# A nanobody against a fig retrotransposon gag domain

The surface covered by this nanobody had two chemical characters. On one side, a loop and a nearby helix offered hydrophobic side chains and exposed backbone. On the other, a cluster of arginines lay beside a leucine and a methionine. Both belonged to the target, a retrotransposon gag domain-containing protein from Ficus carica.

Target sequence: MDPVRVEEDRDAVTSFYESFPLVFDSTRRTVSLAAWLYDMELIFRTSHIQARLQVSLASRCLRADARLWWMTLGEQAMPERTWGHFRSLVIGRYGPIPAEGADAPPRDPEIYQDMHP

Starting nanobody: EVQLVESGGGLVQPGGSLTLSCAASGSTSGIDIMAWYRQAPGKKRELVAEIDSDGSPDYMDSVKGRFTISRDNAKNSVYLQMNSLRAEDTAVYYCAAELIRGGRIISPHWGQGTLVTVSS

The predicted pose of the binder on its target:
């Protein structure tokens, strides 16, 4: 057992919730999808959220039809739980969001590159 | 501050049944999703079932048809009825609750856990 890794996961989860993450309520849409994704990605960067935790933590912030959609989404639709894949699925369902044009800053590769087998 | 207290764990034979209970107390205004997680030795904690404030449940695949989550909003309590128990259901079961205020999650809380052992 690796007690240092267990402590790191608990610290990251704690830091995520201490940032008071936004919920995404697909029915009322009081927070736009773009604003919600920005909030998630900002928290991941500033709280140093490990890639393996990002999808699970963000999915805990879904409500209403988005919550139901995610819970009924089968393993076949998302066999690898990477942030980039999750982001694409959410945008495909509830988007679009303002496109990143040629002048948009590059995305942080640590957020979109996950360790997976 | 919200406190969650689980009860109802114990030793049961395969095929048996148990009901877990969890009561929230303290500053319970804004409780939204309530959930049961479990952690078996050497494994990651996993979501077993959750239920929103409207009573809409969801379950992990391996417990569908065997477990039923329910809640009593007046008592700020959540329950897990576990039927047809198997050895692989042996774990510490944790209650969780998420509070929402101003469109943000401000205080997700965990209980201390209750042990369920399924053994002959």
């Amino acid at each position: 057992m690796d007690p240092v890794r267990v402590e790191e996961d608990r610290d990251a989860v704690t830091s995520f919730y201490e940032s008071f993450p936004l919920v995404f309520d697909s029915t009322r849409r009081t927070v736009s999808l773009a604003a919600w994704l920005y909030d998630m990605e900002l928290i991941f960067r500033t709280s140093h959220i490990q890639a393996r935790l990002q999808v699970s933590l963000a999915s805990r912030c879904l409500r209403a039809d988005a919550r139901l959609w995610w819970m009924t989404l089968g393993e076949q639709a998302m066999p690898e739980r990477t942030w980039g894949h999750f982001r694409s699925l959410v945008i495909g369902r509830y988007g679009p969001i303002p496109a990143e044009g040629a002048d948009a800053p590059p995305r942080d590769p640590e957020i979109y590159q996950d360790m997976h087998p | 501050e919200v406190q969650l207290v689980e009860s109802g764990g114990g030793l049961v034979q395969p095929g048996g049944s148990l009901t877990l209970s969890c009561a929230a107390s303290g500053s319970t205004s804004g409780i939204d999703i309530m959930a049961w997680y479990r952690q078996a030795p050497g494994k990651k904690r996993e979501l077993v079932a959750e239920i929103d404030s409207d009573g809409s449940p969801d379950y992990m695949d391996s417990v569908k048809g065997r477990f039923t989550i329910s809640r009593d909003n007046a008592k700020n309590s959540v329950y897990l009825q576990m039927n047809s128990l198997r050895a692989e259901d042996t774990a510490v079961y944790y209650c969780a609750a998420e509070l929402i205020r101003g469109g943000r999650i401000i205080s997700p809380h965990w209980g201390q856990g209750t042990l369920v052992t399924v053994s002959s």

Every structure and outcome here was predicted by a model, and none was checked by experiment. Numbering runs sequentially along each chain rather than by an antibody scheme, and residues are the binder's unless marked as the target's.

At the start, Asp32, Glu50, Asp52 and Glu98 formed salt bridges with the target's cluster of Arg60, Arg63 and Arg67. CDR3 lay along the target loop, where Gly103 and Ile105 made backbone hydrogen bonds with target Val23 and Pro21, respectively. Each mutant was built from, and compared with, the best design so far, called the reference.

## The arginine cluster and its flanks

D32E, in CDR1, was expected to weaken the complex. Asp32 had formed a salt bridge with target Arg63, whereas the mutant could not be placed reliably. Glutamate keeps the charge, so its extra length may have been the problem.

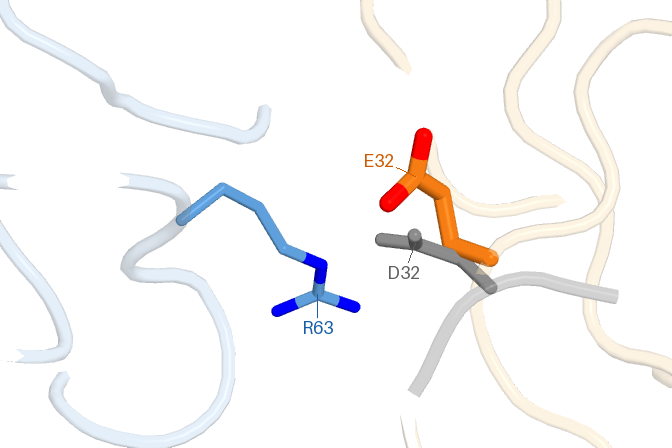
D32E beside target Arg63, with the old side chain gray, the new one orange and the target's residues blue. In every panel, a dashed line is a polar contact in that particular model; only those that persist from model to model count as bonds in the text.

Against the reference, D58W in CDR2 won on predicted binding and was carried forward. Both side chains rested against target Met71, although the pose shifted. An aromatic ring probably suited that nonpolar neighbor better than a carboxylate did.

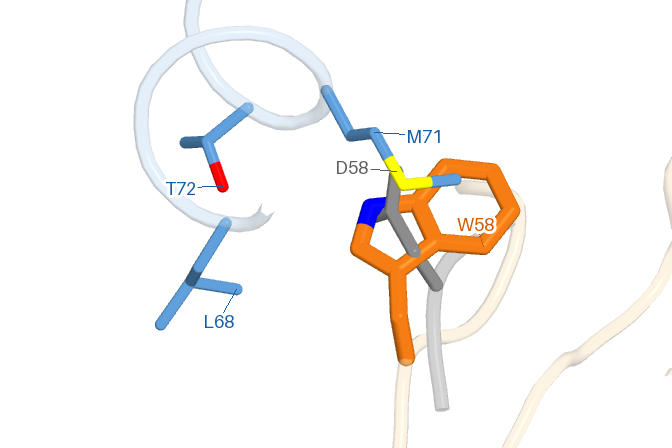
D58W with target Leu68, Met71 and Thr72.

D32F with R104Q seemed to hurt modelled binding badly. Asp32 had paired with target Arg63, while Arg104 in CDR3 had lain along target Phe20, Pro21 and Leu22, bonding to the loop's backbone and to target Asp39. The mutant had no dependable pose, and neither change could be blamed alone.

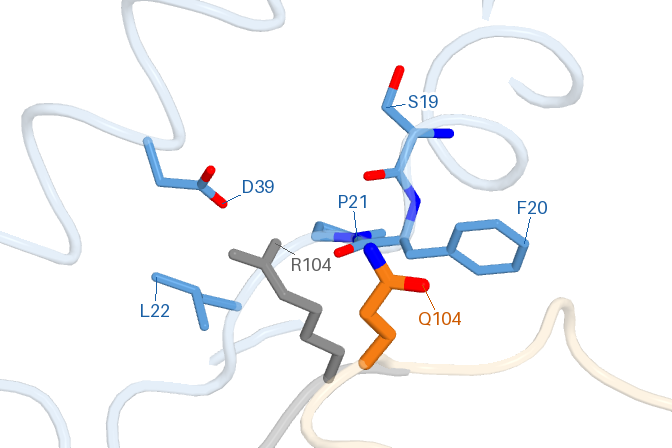
R104Q laid onto the earlier design's pose, with target Phe20, Pro21, Leu22 and Asp39.

Predicted binding with E98Q and I106G, both in CDR3, roughly held, and the reference stayed. Gln98 gave up the salt bridges to target Arg60 and Arg63, and Gly106 only grazed target Phe20, where isoleucine had packed. The pose shifted, but the contacts did not explain why these losses cost so little.

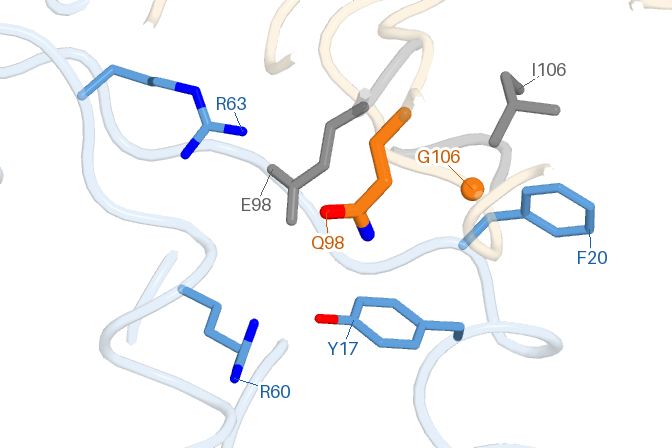
E98Q and I106G with target Tyr17, Phe20, Arg60 and Arg63.

E98Y was expected to leave the complex about as strong, and was not kept. Tyr98 lost both salt bridges and found no lasting partner. In the shifted pose, however, framework Lys44 paired with target Asp11, which may have compensated, although Lys43 approached the like charge of target Arg10.

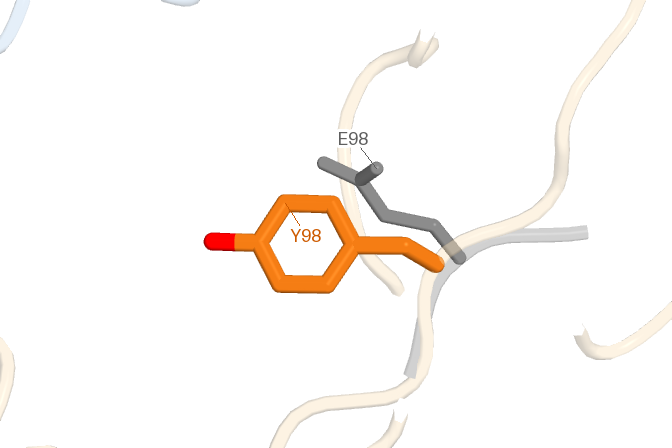
E98Y, with the old binder laid onto the new pose and no target residue close enough to draw.

Against the reference, D32Y with W58V lost heavily on predicted binding. The changes removed the acid facing target Arg63 and the ring on target Met71, and no reliable pose emerged. Their effects could not be separated, though all the mutants lacking Asp32 shared this uncertain placement.

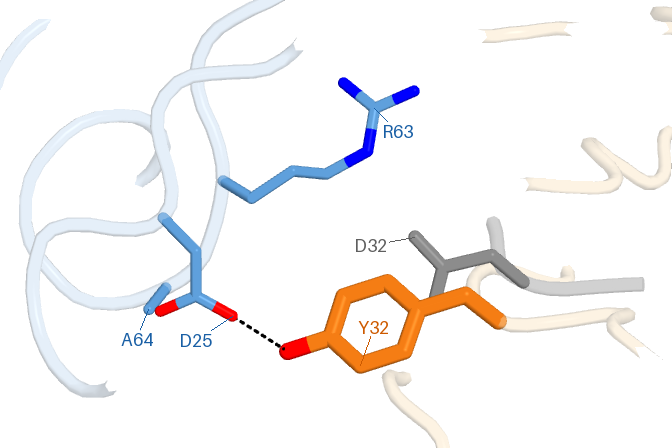
D32Y with target Asp25, Arg63 and Ala64.

## Nonpolar contacts of CDR3 and CDR1

I100V with I106L seemed to help modelled binding, and both entered the reference. Val100 kept its contact with target Val23 but left target Arg63, against which Asp32 now packed. Leu106 covered target Phe20 as isoleucine had. The pair may have refined the fit while staying hydrophobic, but neither was tested alone.

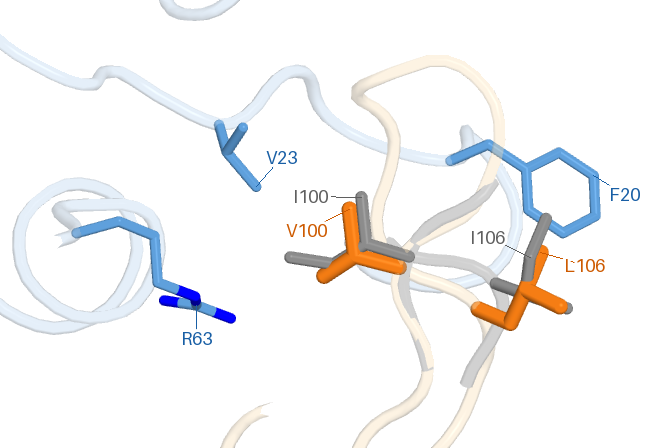
I100V and I106L with target Phe20, Val23 and Arg63.

Predicted binding with I33A worsened sharply. Ile33 had leaned on target Arg63, which alanine scarcely reached. The binder shifted, separating Glu98 from target Arg60 and Leu106 from target Phe20. Arginine offers a hydrocarbon stem as well as a charge, and packing against it may have steadied the wider interface.

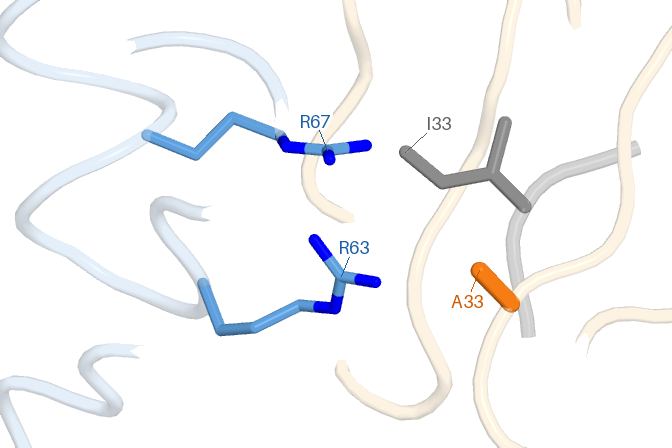
I33A with target Arg63 and Arg67.

## CDR2 and the target helix

S56W was expected to weaken the complex. A backbone hydrogen bond from Ser56 to target Arg67 gave way to tryptophan packing against target Leu68 and Met71. The added nonpolar contact apparently did not repay the lost bond.

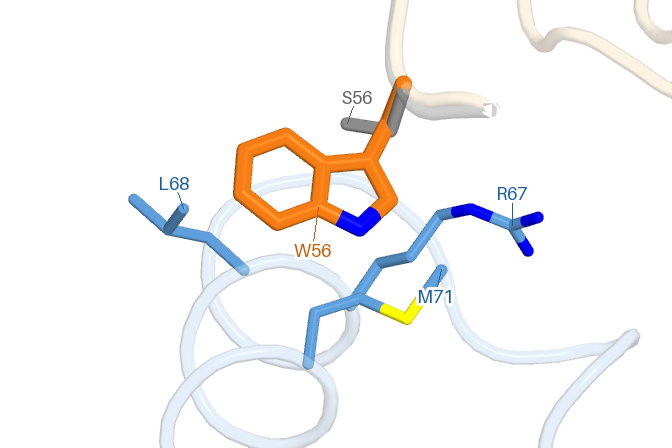
S56W with target Arg67, Leu68 and Met71, the old binder laid onto the new pose.

Against the reference, W58I came out ahead on predicted binding and was adopted. Tryptophan had touched target Met71, whereas isoleucine also reached target Arg67 and Leu68. As the pose shifted, Glu98 gained a salt bridge to target Arg67 and Ser107 met target Tyr17, while the losses included Arg104's bridge to target Asp39. The compact, branched side chain probably let the binder seat better.

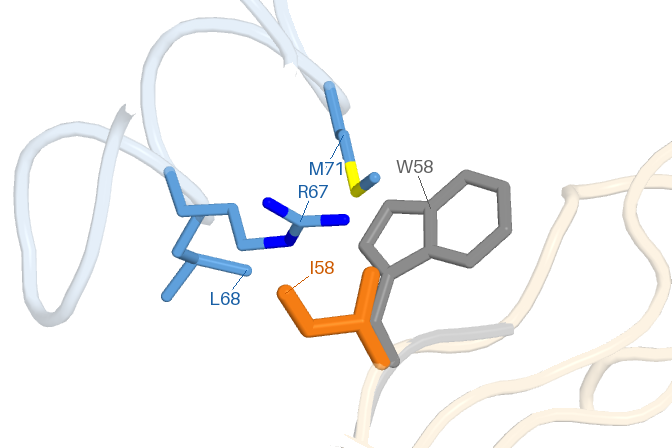
W58I with target Arg67, Leu68 and Met71, the old binder laid onto the new pose.

I58M seemed to hurt modelled binding greatly. Methionine still touched target Leu68 and Met71 but left target Arg67, and the new contacts of Glu98 and Ser107 disappeared. Both side chains are hydrophobic and similar in size, which suggested that shape mattered here.

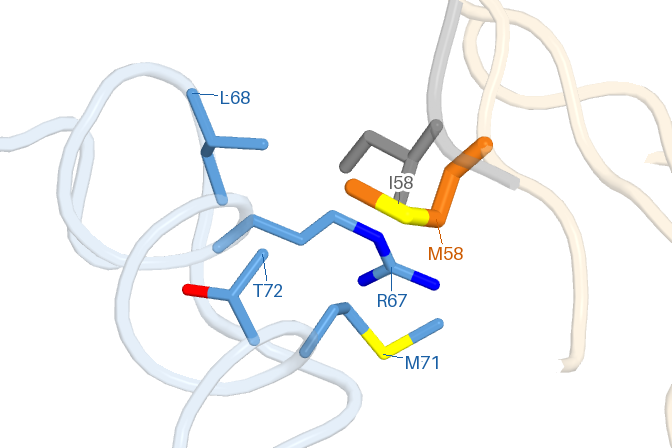
I58M with target Arg67, Leu68, Met71 and Thr72.

## CDR1 at the arginines, CDR3 at the loop

Predicted binding with I33Y fell steeply. Ile33 by now lay against both target Arg63 and Arg67, but tyrosine kept only the former. Glu98 also lost its bridge to target Arg67, so the ring may have been too bulky for the arrangement around that arginine.

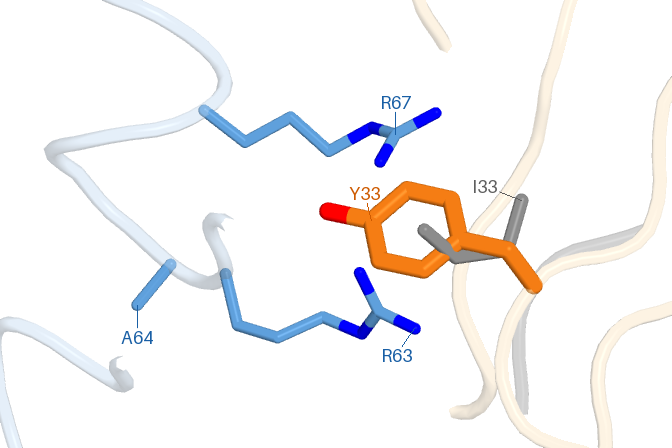
I33Y with target Arg63, Ala64 and Arg67.

R104K was expected to loosen the complex. Lysine stayed against target Phe20 and Leu22, but lost the contact with target Pro21 and the hydrogen bond to target Phe20's backbone. Since the charge was unchanged, arginine's flat, hydrogen-bonding guanidinium group was probably what counted.

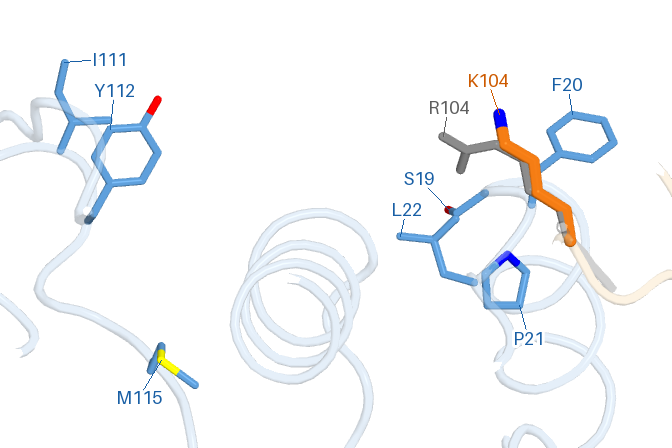
R104K with nearby target residues, including Phe20, Pro21 and Leu22.

Against the reference, R104Y lost on predicted binding. Tyrosine kept and dropped the same contacts as lysine, and Leu106 also came away from target Phe20. A flat side chain without the backbone bond was apparently not enough either.

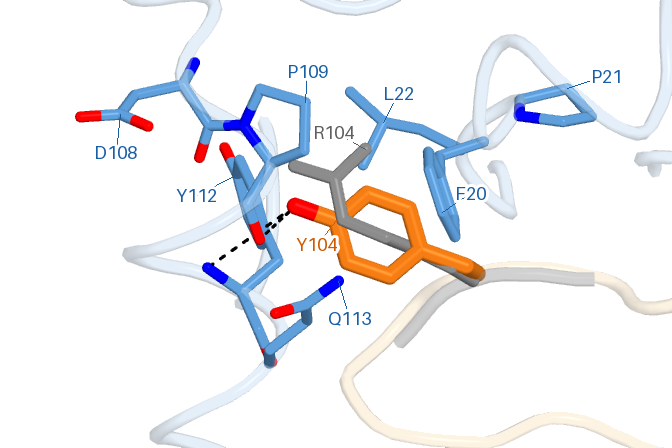
R104Y with nearby target residues, including Phe20, Pro21, Leu22 and Tyr112.

## Acidic and nonpolar side chains across the site

E50W with I105D seemed to hurt modelled binding severely. Trp50 added contact with target Leu68 but forfeited the salt bridge to target Arg67. Asp105 kept its backbone bond and paired with target Arg63, yet left target Val23 and put a charge beside target Tyr17 and Cys61. Either change could have caused the loss.

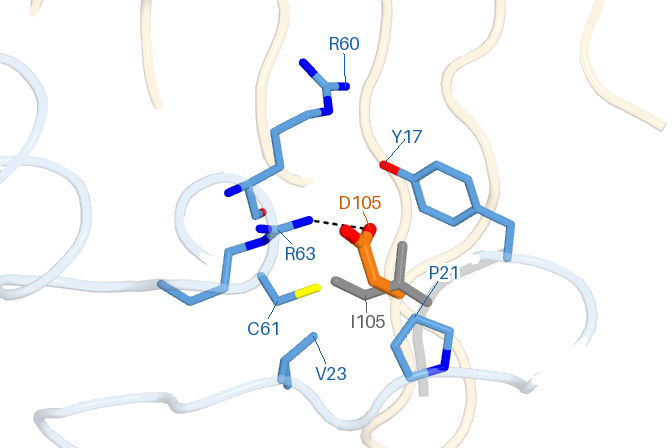
I105D with nearby target residues, including Tyr17, Val23, Cys61 and Arg63.

Predicted binding with E50D worsened greatly. Aspartate preserved the salt bridge to target Arg67 but no longer packed against that residue or target Met71. Asp52 and Ser56 gained bonds to target Arg67 while Glu98 lost its own. Glutamate's extra methylene probably supplied packing and reach that charge alone could not.

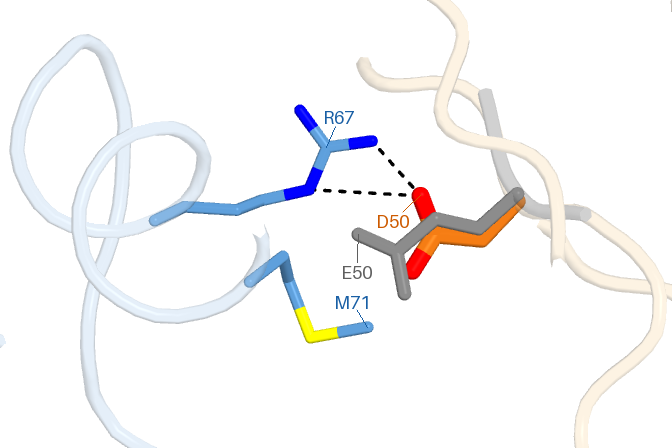
E50D with target Arg67 and Met71.

I33D with I105V was expected to weaken the complex. Asp33 only brushed target Arg63 and Arg67, despite its complementary charge. Val105 retained the backbone bond and its contacts with target Val23 and Cys61, but fell short of target Tyr17. Thinner packing at either position could have been responsible.

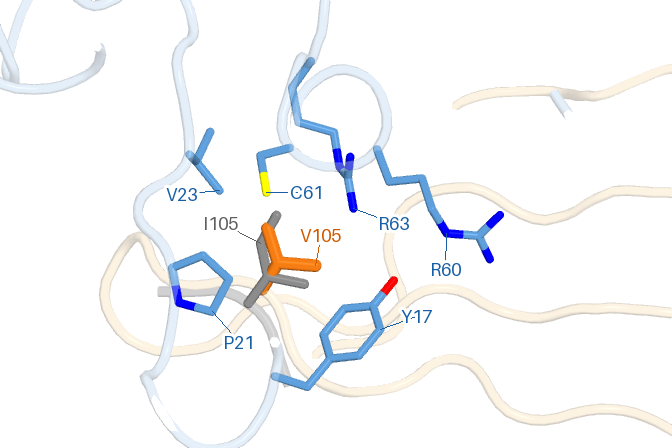
I105V with nearby target residues, including Tyr17, Pro21, Val23 and Cys61.

Against the reference, E98S fell far behind on predicted binding. Glu98 had bridged target Arg63 and Arg67, whereas serine held no stable contact. The pose moved, and Ile33, Glu50 and Ile58 each lost some packing. Glutamine and tyrosine had been tolerated earlier, so either the acid mattered more in the pose adopted with Ile58, or serine was too small.

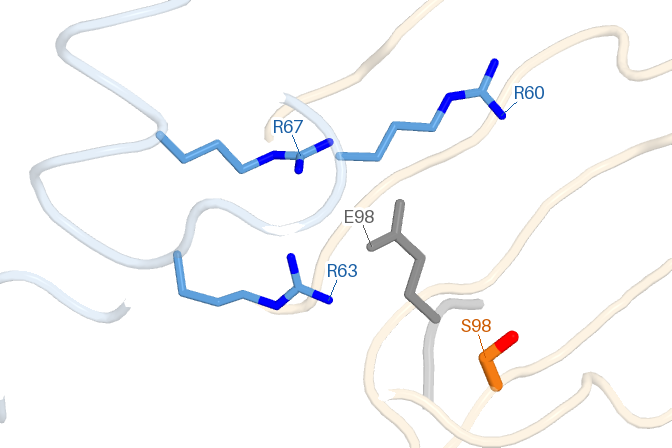
E98S with target Arg60, Arg63 and Arg67.

I58D, a return to the starting residue, seemed to hurt modelled binding badly. Aspartate touched only target Met71, leaving target Arg67 and Leu68. Salt bridges seen in the starting design returned as the pose shifted, but Glu98 lost target Arg67 and Ser107 lost target Tyr17. Well-fitted nonpolar packing appeared to be worth more than those recovered charge pairs.

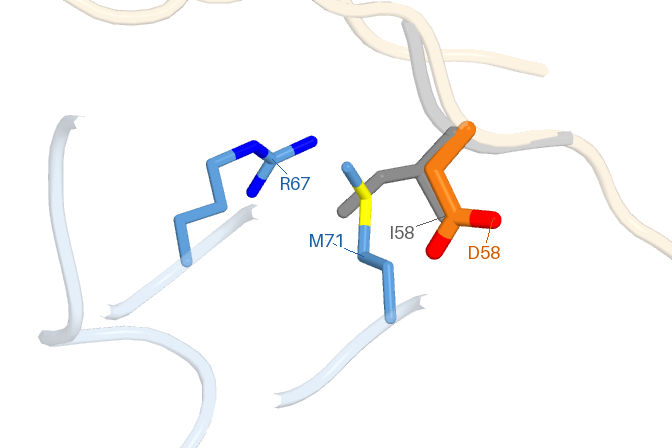
I58D with target Arg67 and Met71, the old binder laid onto the new pose.

## The whole interface

The best design carried D58I, I100V and I106L. Its predicted binding was far better than that of the starting nanobody, and its interface was modelled with confidence.

Final nanobody: EVQLVESGGGLVQPGGSLTLSCAASGSTSGIDIMAWYRQAPGKKRELVAEIDSDGSPIYMDSVKGRFTISRDNAKNSVYLQMNSLRAEDTAVYYCAAELVRGGRILSPHWGQGTLVTVSS

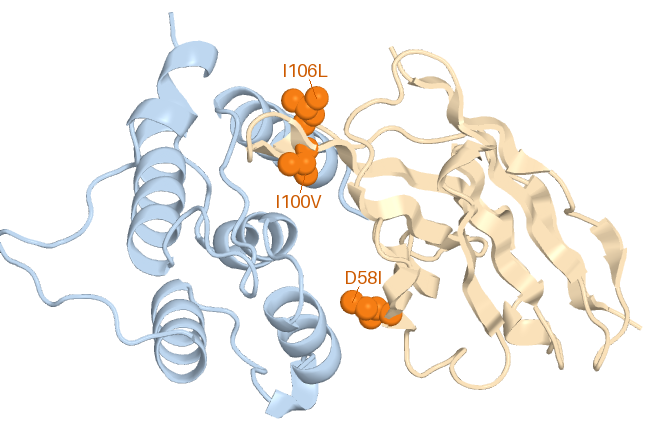
The final complex, with the target pale blue, the binder pale orange and the side chains that differ from the start as orange spheres.

At the target's Arg63 and Arg67, the predictions favored acids of particular lengths, namely Asp32, Glu50 and, in the final pose, Glu98, with Ile33 packed alongside. On the target helix bearing Arg67, Leu68 and Met71, they favored the branched, hydrophobic Ile58 over an aromatic, flexible or charged residue.

Along the target loop, they favored backbone pairing through Gly103 and Ile105, with Arg104 bonding to the backbone of target Phe20. Aliphatic side chains at binder positions 100, 105 and 106 covered target Tyr17, Phe20 and Val23.

The predictions argued against replacing Asp32 or Arg104, shortening Glu50, shrinking Ile33, or putting a large ring at binder position 33 or 56. Even changes that preserved charge or hydrophobicity lowered predicted binding, which suggested that this surface selected for length and shape as well.